# Editing a minibinder against CutA

The target is the divalent-cation tolerance protein CutA from Gammaproteobacteria.

Target sequence: MASFILLRVSTPNQEIAGAIAEELVGKHLAASVHVTGPIDTTYWWKDRIHDGVEWQCEARTHESLECRVMQVIANLHPYEVPEIFSQKLQAITPEYEAWLTRYTTGKANS

Starting binder: GPSFRPNVLIRIAGTTRKLFITTTEADKAIALAIDEFSDQIRANAKNGELLVRIIHATLDKNGQSVASKFLVKVKDVDGKLVPKIRKLSKDE

Computed backbone of the complex, before any changes:
């Protein structure tokens, strides 16, 4: 079975999230990217609690593309250390799995 | 987390390139990006021109990131890249 991942990155504005989504899908580095937001965030920084507003990019892709996806994100992202993580994605139906494969690893030299 | 740095993004031939900047003036930020990535622009120009999308991102007074999108026609005039800039709305 192919091993897919759901890779999530937070962005400080919707325009950067959109730019990430466009490049990842356009290069077949993700079959789809969901952009959600705005979300309220609360976080520690320099011993103080801060509030902010961010957007989320959620890319559906194959684990073998993780490094290339990370390179695209690093090239676009304004933070030195972006909030980014991945989770295993189990495609429940063969049809969805085939679609994920077709638009990621199924695109030769993408 | 890590601090935001003002920047400009320019998408050329499907690849987005980033330049960190200090200016909050969009016209200056766009000119800097065009100069920085001039080789890539010339390599992808057709009939001496290229249409590029640019995102200029800064911080507002509250520390929140704000961005503007632009559609920029870049034309090579006697070896100099000359931009014509149109600011895009949120819906574009």
């Amino acid at each position: 079975m192919a091993s897919f991942i759901l890779l999530r990155v937070s962005t400080p504005n919707q325009e950067i999230a959109g730019a990430i989504a466009e490049e990842l899908v356009g290069k077949h580095l993700a079959a789809s990217v969901h952009v959600t937001g705005p979300i309220d965030t609360t976080y520690w920084w320099k011993d103080r609690i801060h509030d902010g507003v961010e957007w989320q990019c959620e890319a559906r892709t194959h684990e073998s593309l993780e490094c290339r996806v990370m390179q695209v994100i690093a090239n676009l992202h304004p933070y030195e250390v972006p909030e980014i993580f991945s989770q295993k994605l189990q495609a429940i139906t063969p049809e969805y799995e085939a679609w994920l494969t077709r638009y990621t690893t199924g695109k030769a030299n993408s | 987390g890590p601090s935001f740095r003002p920047n400009v993004l320019i998408r050329i031939a499907g690849t987005t390139r980033k330049l960190f900047i200090t200016t909050t003036e969009a016209d200056k930020a766009i000119a800097l990006a065009i100069d920085e990535f001039s080789d890539q622009i010339r390599a992808n120009a057709k009939n001496g021109e290229l249409l590029v999308r640019i995102i200029h991102a800064t911080l507002d007074k509250n520390g929140q990131s704000v961005a503007s999108k632009f559609l920029v026609k870049v034309k090579d005039v006697d070896g100099k890249l000359v931009p014509k800039i149109r600011k895009l709305s949120k819906d574009e």

Every structure and binding outcome described here comes from computation rather than experiment.

## Step 1: P2H+F4L+F20L+K90F

What P2H+F4L+F20L+K90F does to predicted binding is reduce it sharply, leaving no reliable pose. In the starting template, the binder's loop residue F4 rests against target P12, P78 and Y79, F20 also covers P78, K90 pairs with target E15, and P2 only grazes the surface. Losing both rings and a salt bridge could be costly, but their effects cannot be separated.

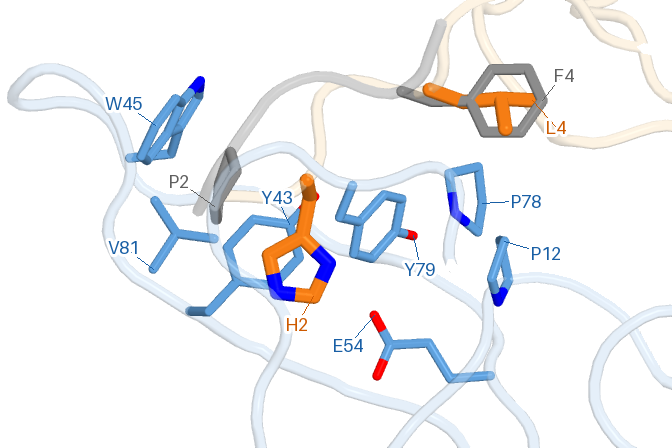
P2H and F4L near target P12, W45, P78 and Y79, with old side chains gray, new ones orange and target residues blue. Each close-up shows one of several predicted models, with close polar atoms joined by dashes; the description keeps to bonds found in a majority of the models.

## Step 2: R11L+S65K

Checked in silico, R11L+S65K looks like a large downgrade, again without a dependable pose. Leucine cannot replace the salt bridge from R11, on the binder's first strand, to target E22. On the fourth strand, S65 sits against target P12 and hydrogen-bonds to N13, where a long lysine may not fit.

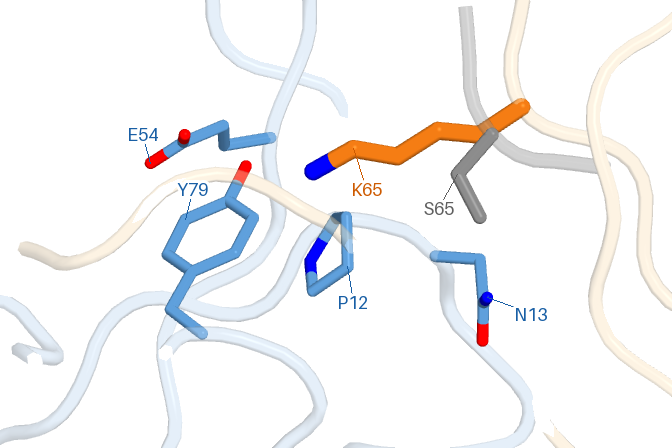
S65K laid onto the template's pose, near target P12, N13, E54 and Y79.

## Step 3: S65W+K90E

For S65W+K90E, the predicted outcome is a large loss of affinity, and the binder cannot be placed with confidence. Tryptophan may crowd the spot serine occupies beside target P12 and N13, while K90E swaps the positive partner of target E15 for a like charge.

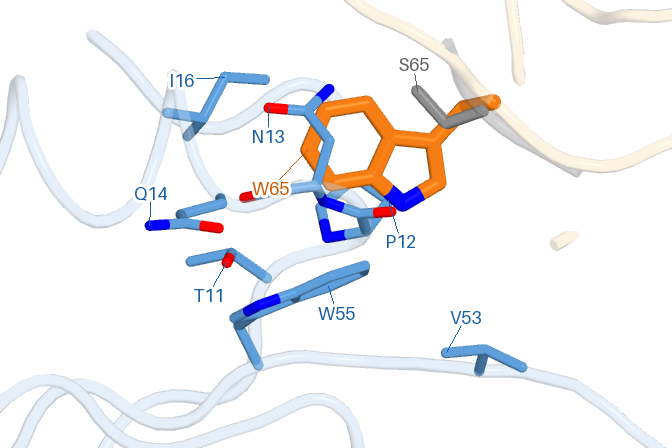
S65W laid onto the template's pose, near target P12, N13, V53 and W55.

## Step 4: A57S+S65A

A57S+S65A is likely an improvement, and becomes the template. On the binder's third strand, A57 merely brushes target N13, whereas serine hydrogen-bonds to it. A65 gives up its own bond to N13 but stays against P12. The hydroxyl has effectively moved to the neighboring strand, perhaps finding better geometry there.

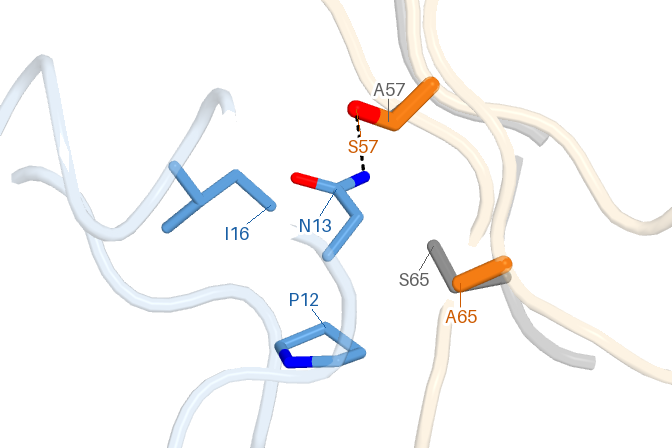
S65A and A57S with target P12, N13 and I16.

## Step 5: S3P+N7A+K18R+S57A

The binder bearing S3P+N7A+K18R+S57A is predicted to stick far worse than the template. S57A removes the new bond to target N13, and A7 loses asparagine's faint contact with P78. P3 settles against target W45 as the binder's first two residues shift their contacts. On the second strand, R18 keeps lysine's bonds to the backbone of target A74 and H77. The lost bond to N13 and the rearranged terminus are both plausible causes.

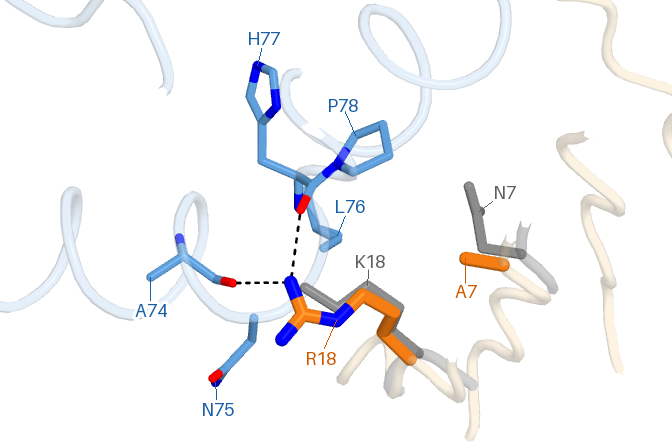
K18R and N7A beside target A74 through P78.

## Step 6: S3G+N7V

What S3G+N7V does to modelled binding is improve it, and both edits enter the template. Where S3 only skims the target, G3 makes a backbone-to-backbone hydrogen bond with E80, and V7 gives target P78 a proper nonpolar partner. Binder R5 also gains a backbone bond to P78, K18 reaches L76, and A65 bonds through its backbone to N13. Glycine's flexibility may let the N-terminus lie along the target chain, though valine could matter as much.

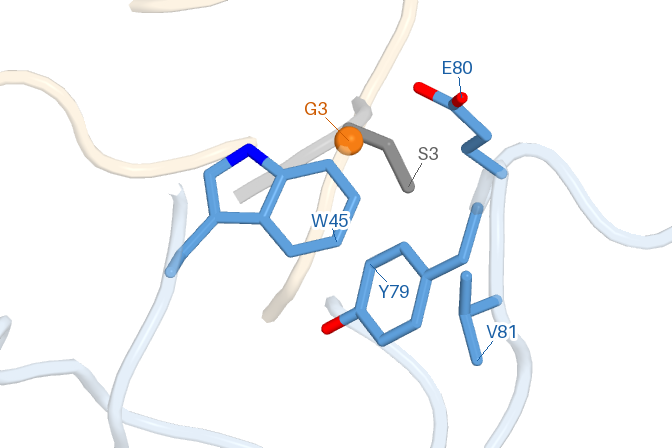
S3G with target W45, Y79, E80 and V81.

## Step 7: K18R+A43K

In silico, K18R+A43K looks like a wash, so the template stands. Arginine reproduces lysine's contacts, bonding to the backbone of target A74 and H77 and lying against N75 and L76. Binder position 43, in the helix, makes no lasting contact as either residue.

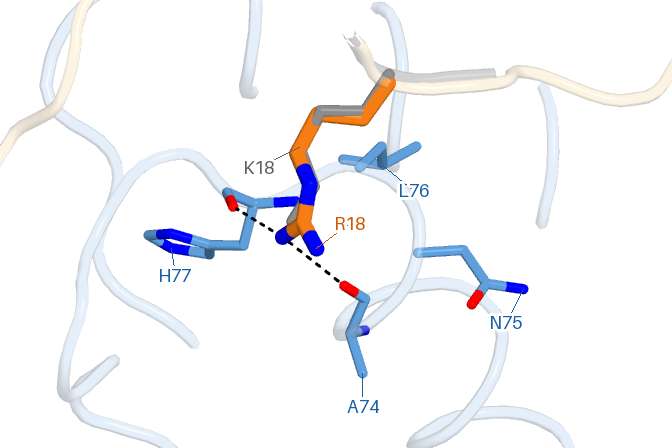
K18R with target A74, N75, L76 and H77.

## Step 8: G3A+K69L

The prediction for G3A+K69L is a loss of affinity. A3 touches target W45 but lacks glycine's backbone bond to E80, suggesting that even a methyl group disturbs this loop. On the fourth strand, L69 still lies against target E15, but no longer offers that acid a positive charge.

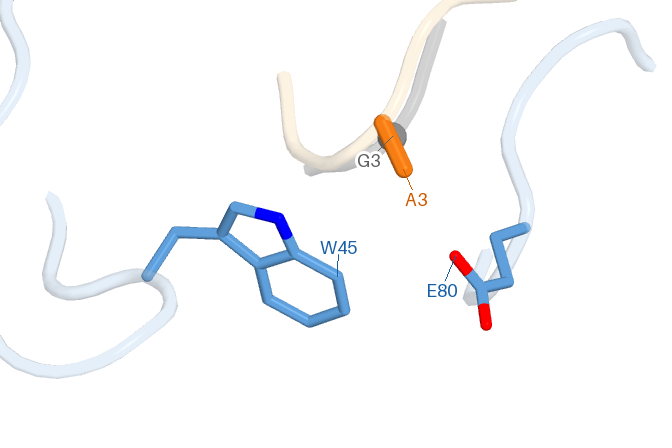
G3A with target W45 and E80.

## Step 9: S57N+A65E

S57N+A65E is likely a large setback. Locally it looks attractive: N57 keeps the bond to target N13 and reaches P78, E65 bonds to Y79, and binder R5 gains a salt bridge with E80. But position 65 loses its backbone bond to N13, binder G1 and G3 lose theirs to E54 and E80, and F4 leaves P12. The larger side chains seem to displace the N-terminal loop.

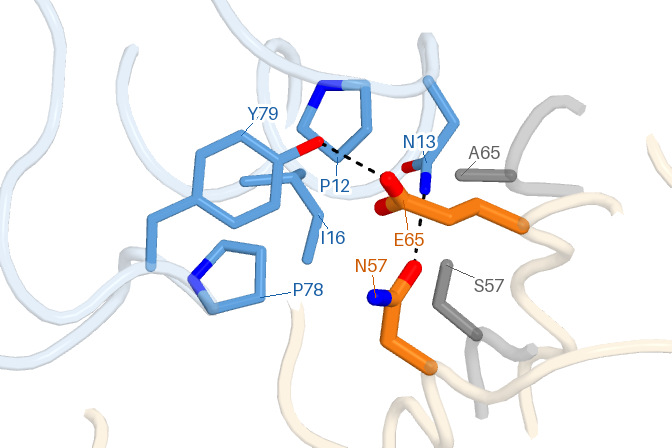
S57N and A65E with target P12, N13, P78 and Y79.

## Step 10: R11H+I55R

With R11H+I55R, the binder is expected to stick far worse than the template, and no credible pose emerges. Histidine is shorter than arginine and mostly neutral, a poor substitute opposite target E22. On the third strand, I55 lies against target E15; arginine could complement that charge, but may be too long for the space.

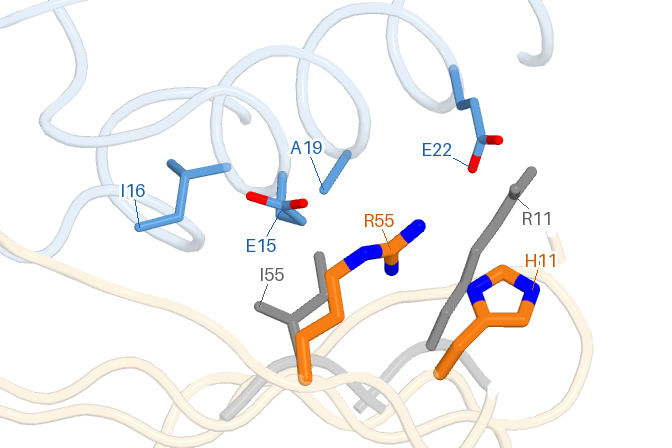
I55R and R11H with target E15, I16, A19 and E22.

## Step 11: F4Y+R5I+R53W+A65L

F4Y+R5I+R53W+A65L sharply reduces predicted binding. Y4 keeps phenylalanine's contacts, and I5 retains the backbone bond to target P78 while touching E80. The visible losses lie elsewhere: W53, on the third strand, gives up arginine's salt bridge with target E22, and L65 stays on P12 without the backbone bond to N13. Charge pairing and a close fit probably both suffer.

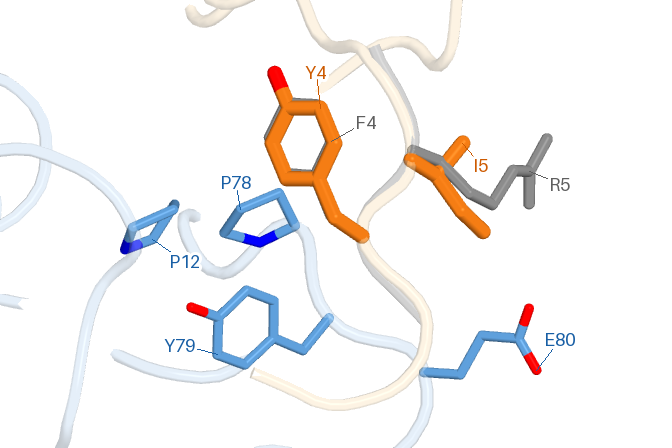
F4Y and R5I with target P12, P78, Y79 and E80.

## Step 12: F4L+T15N

Modelled against the template, F4L+T15N looks like a downgrade. L4 still meets target P12, P78 and Y79, and N15, on the second strand, preserves threonine's hydrogen bond to target K27. However, binder K18 loses L76 and A65 loses its bond to N13. Leucine may fill the patch less well than a flat ring, or asparagine may support the strand less well than threonine.

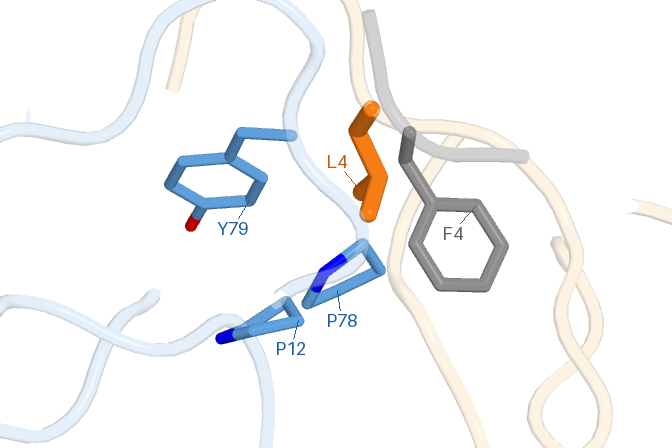
F4L with target P12, P78 and Y79.

## Step 13: R5I+K18L

For R5I+K18L, the computed outcome is a loss of affinity. I5 again keeps its backbone bond to target P78, though it removes a positive charge near E80. L18 lies against target N75, L76 and H77, but cannot donate lysine's hydrogen bonds to A74 and H77. Those backbone carbonyls, at the end of a target helix, probably favor a positive donor.

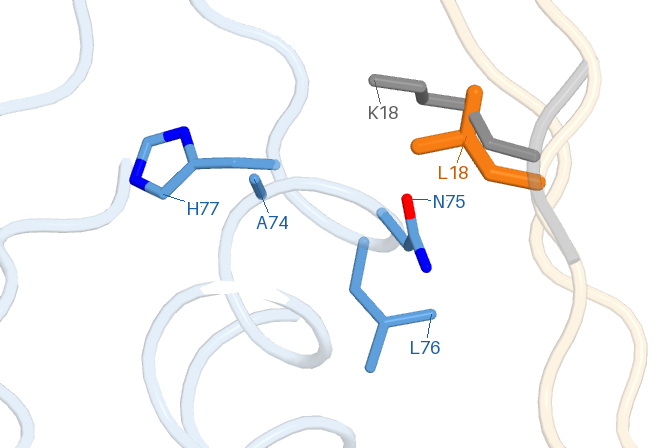
K18L with target A74, N75, L76 and H77.

## Step 14: K18R+L50I+K69R+K75R

K18R+L50I+K69R+K75R is likely an improvement, and all four edits are carried forward. R18 now bonds to the backbone of target N75 as well as A74 and H77, and binder R11 adds a salt bridge with E23. R69 stays against target E15, while binder positions 50 and 75 remain off the interface. Since K18R brought no evident gain in step 7, the credit belongs to the combination.

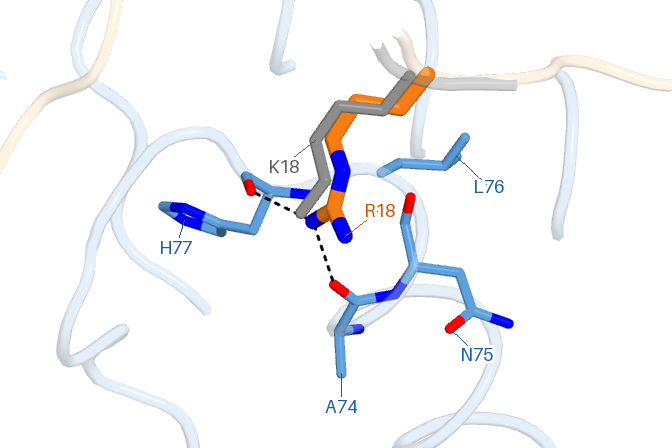
K18R with target A74, N75, L76 and H77.

## Step 15: I21V+N62K

The binder bearing I21V+N62K is predicted to stick about as well as the template, which is retained. Both positions lie in binder loops, and neither engages the target steadily before or after the edit.

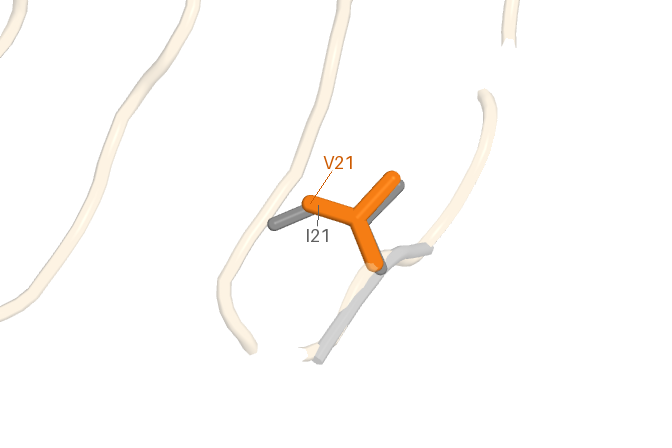
I21V, with no target residue near enough to draw.

## Step 16: R5E+L9I+R53Q+A67L

What R5E+L9I+R53Q+A67L does to predicted binding is cut it severely, with no trustworthy pose left. R53Q removes a salt bridge with target E22, and R5E puts an acid near E80. L9I reshapes the first strand's contact with target L76, while A67L adds bulk against E15. Any of these could contribute.

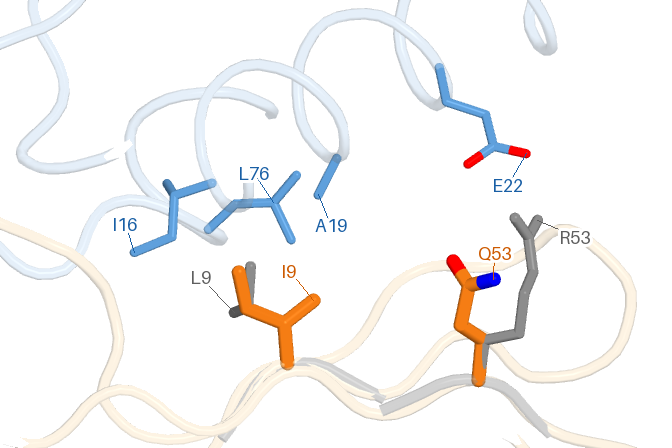
L9I and R53Q laid onto the template's pose, near target I16, A19, E22 and L76.

## Step 17: R11Y+V66S

Checked in silico, R11Y+V66S looks like a downgrade. Y11 makes no lasting target contact, forfeiting arginine's salt bridges with E22 and E23. Binder position 66 only grazes target N13 as either residue, so the lost charge pairing is the likelier cause, although serine could also weaken the fourth strand.

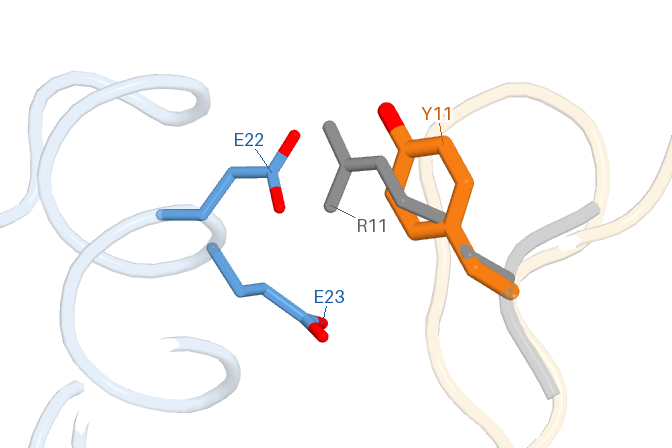
R11Y with target E22 and E23.

## What this target wants

The best design is the template from step 14, with a confidently modelled interface and far better predicted binding than the start.

Final binder: GPGFRPVVLIRIAGTTRRLFITTTEADKAIALAIDEFSDQIRANAKNGEILVRIIHSTLDKNGQAVASRFLVKVRDVDGKLVPKIRKLSKDE

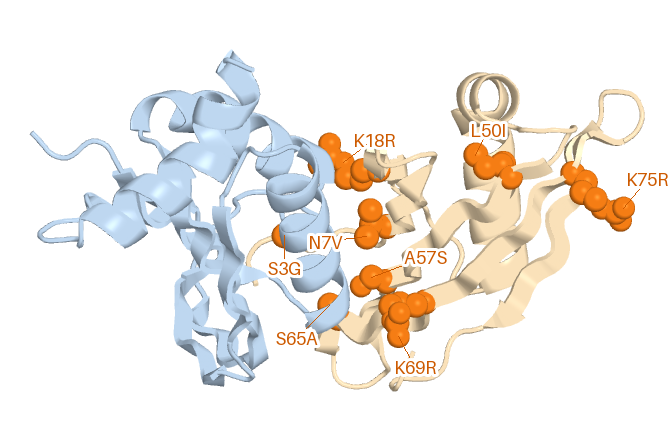
The whole final complex, with the target pale blue, the binder pale orange and side chains that differ from the start as orange spheres.

The predictions favor positive side chains facing the target's acidic helix: binder R11 against E22 and E23, R53 against E22, and R69 beside E15. Position 18 suits a long, positive donor, lysine or arginine, for the backbone around target A74 to H77.

They also favor a close fit around target P12, P78 and Y79. Binder G3 and R5 supply backbone bonds, while F4, V7 and F20 cover the nonpolar surface. Small residues work best nearby, with S57 bonding to target N13 and A65 resting on P12. Binder L9 and T16 contact target L76, and I55 and A67 contact E15, though these contacts are little tested.

The edits to avoid, on these predictions, are those that enlarge binder position 3 or 65, replace R11 or R53, or put a hydrophobe at 18. Because every variant combines edits, these preferences remain inferences, but extra contacts repeatedly fail to make up for lost backbone hydrogen bonds.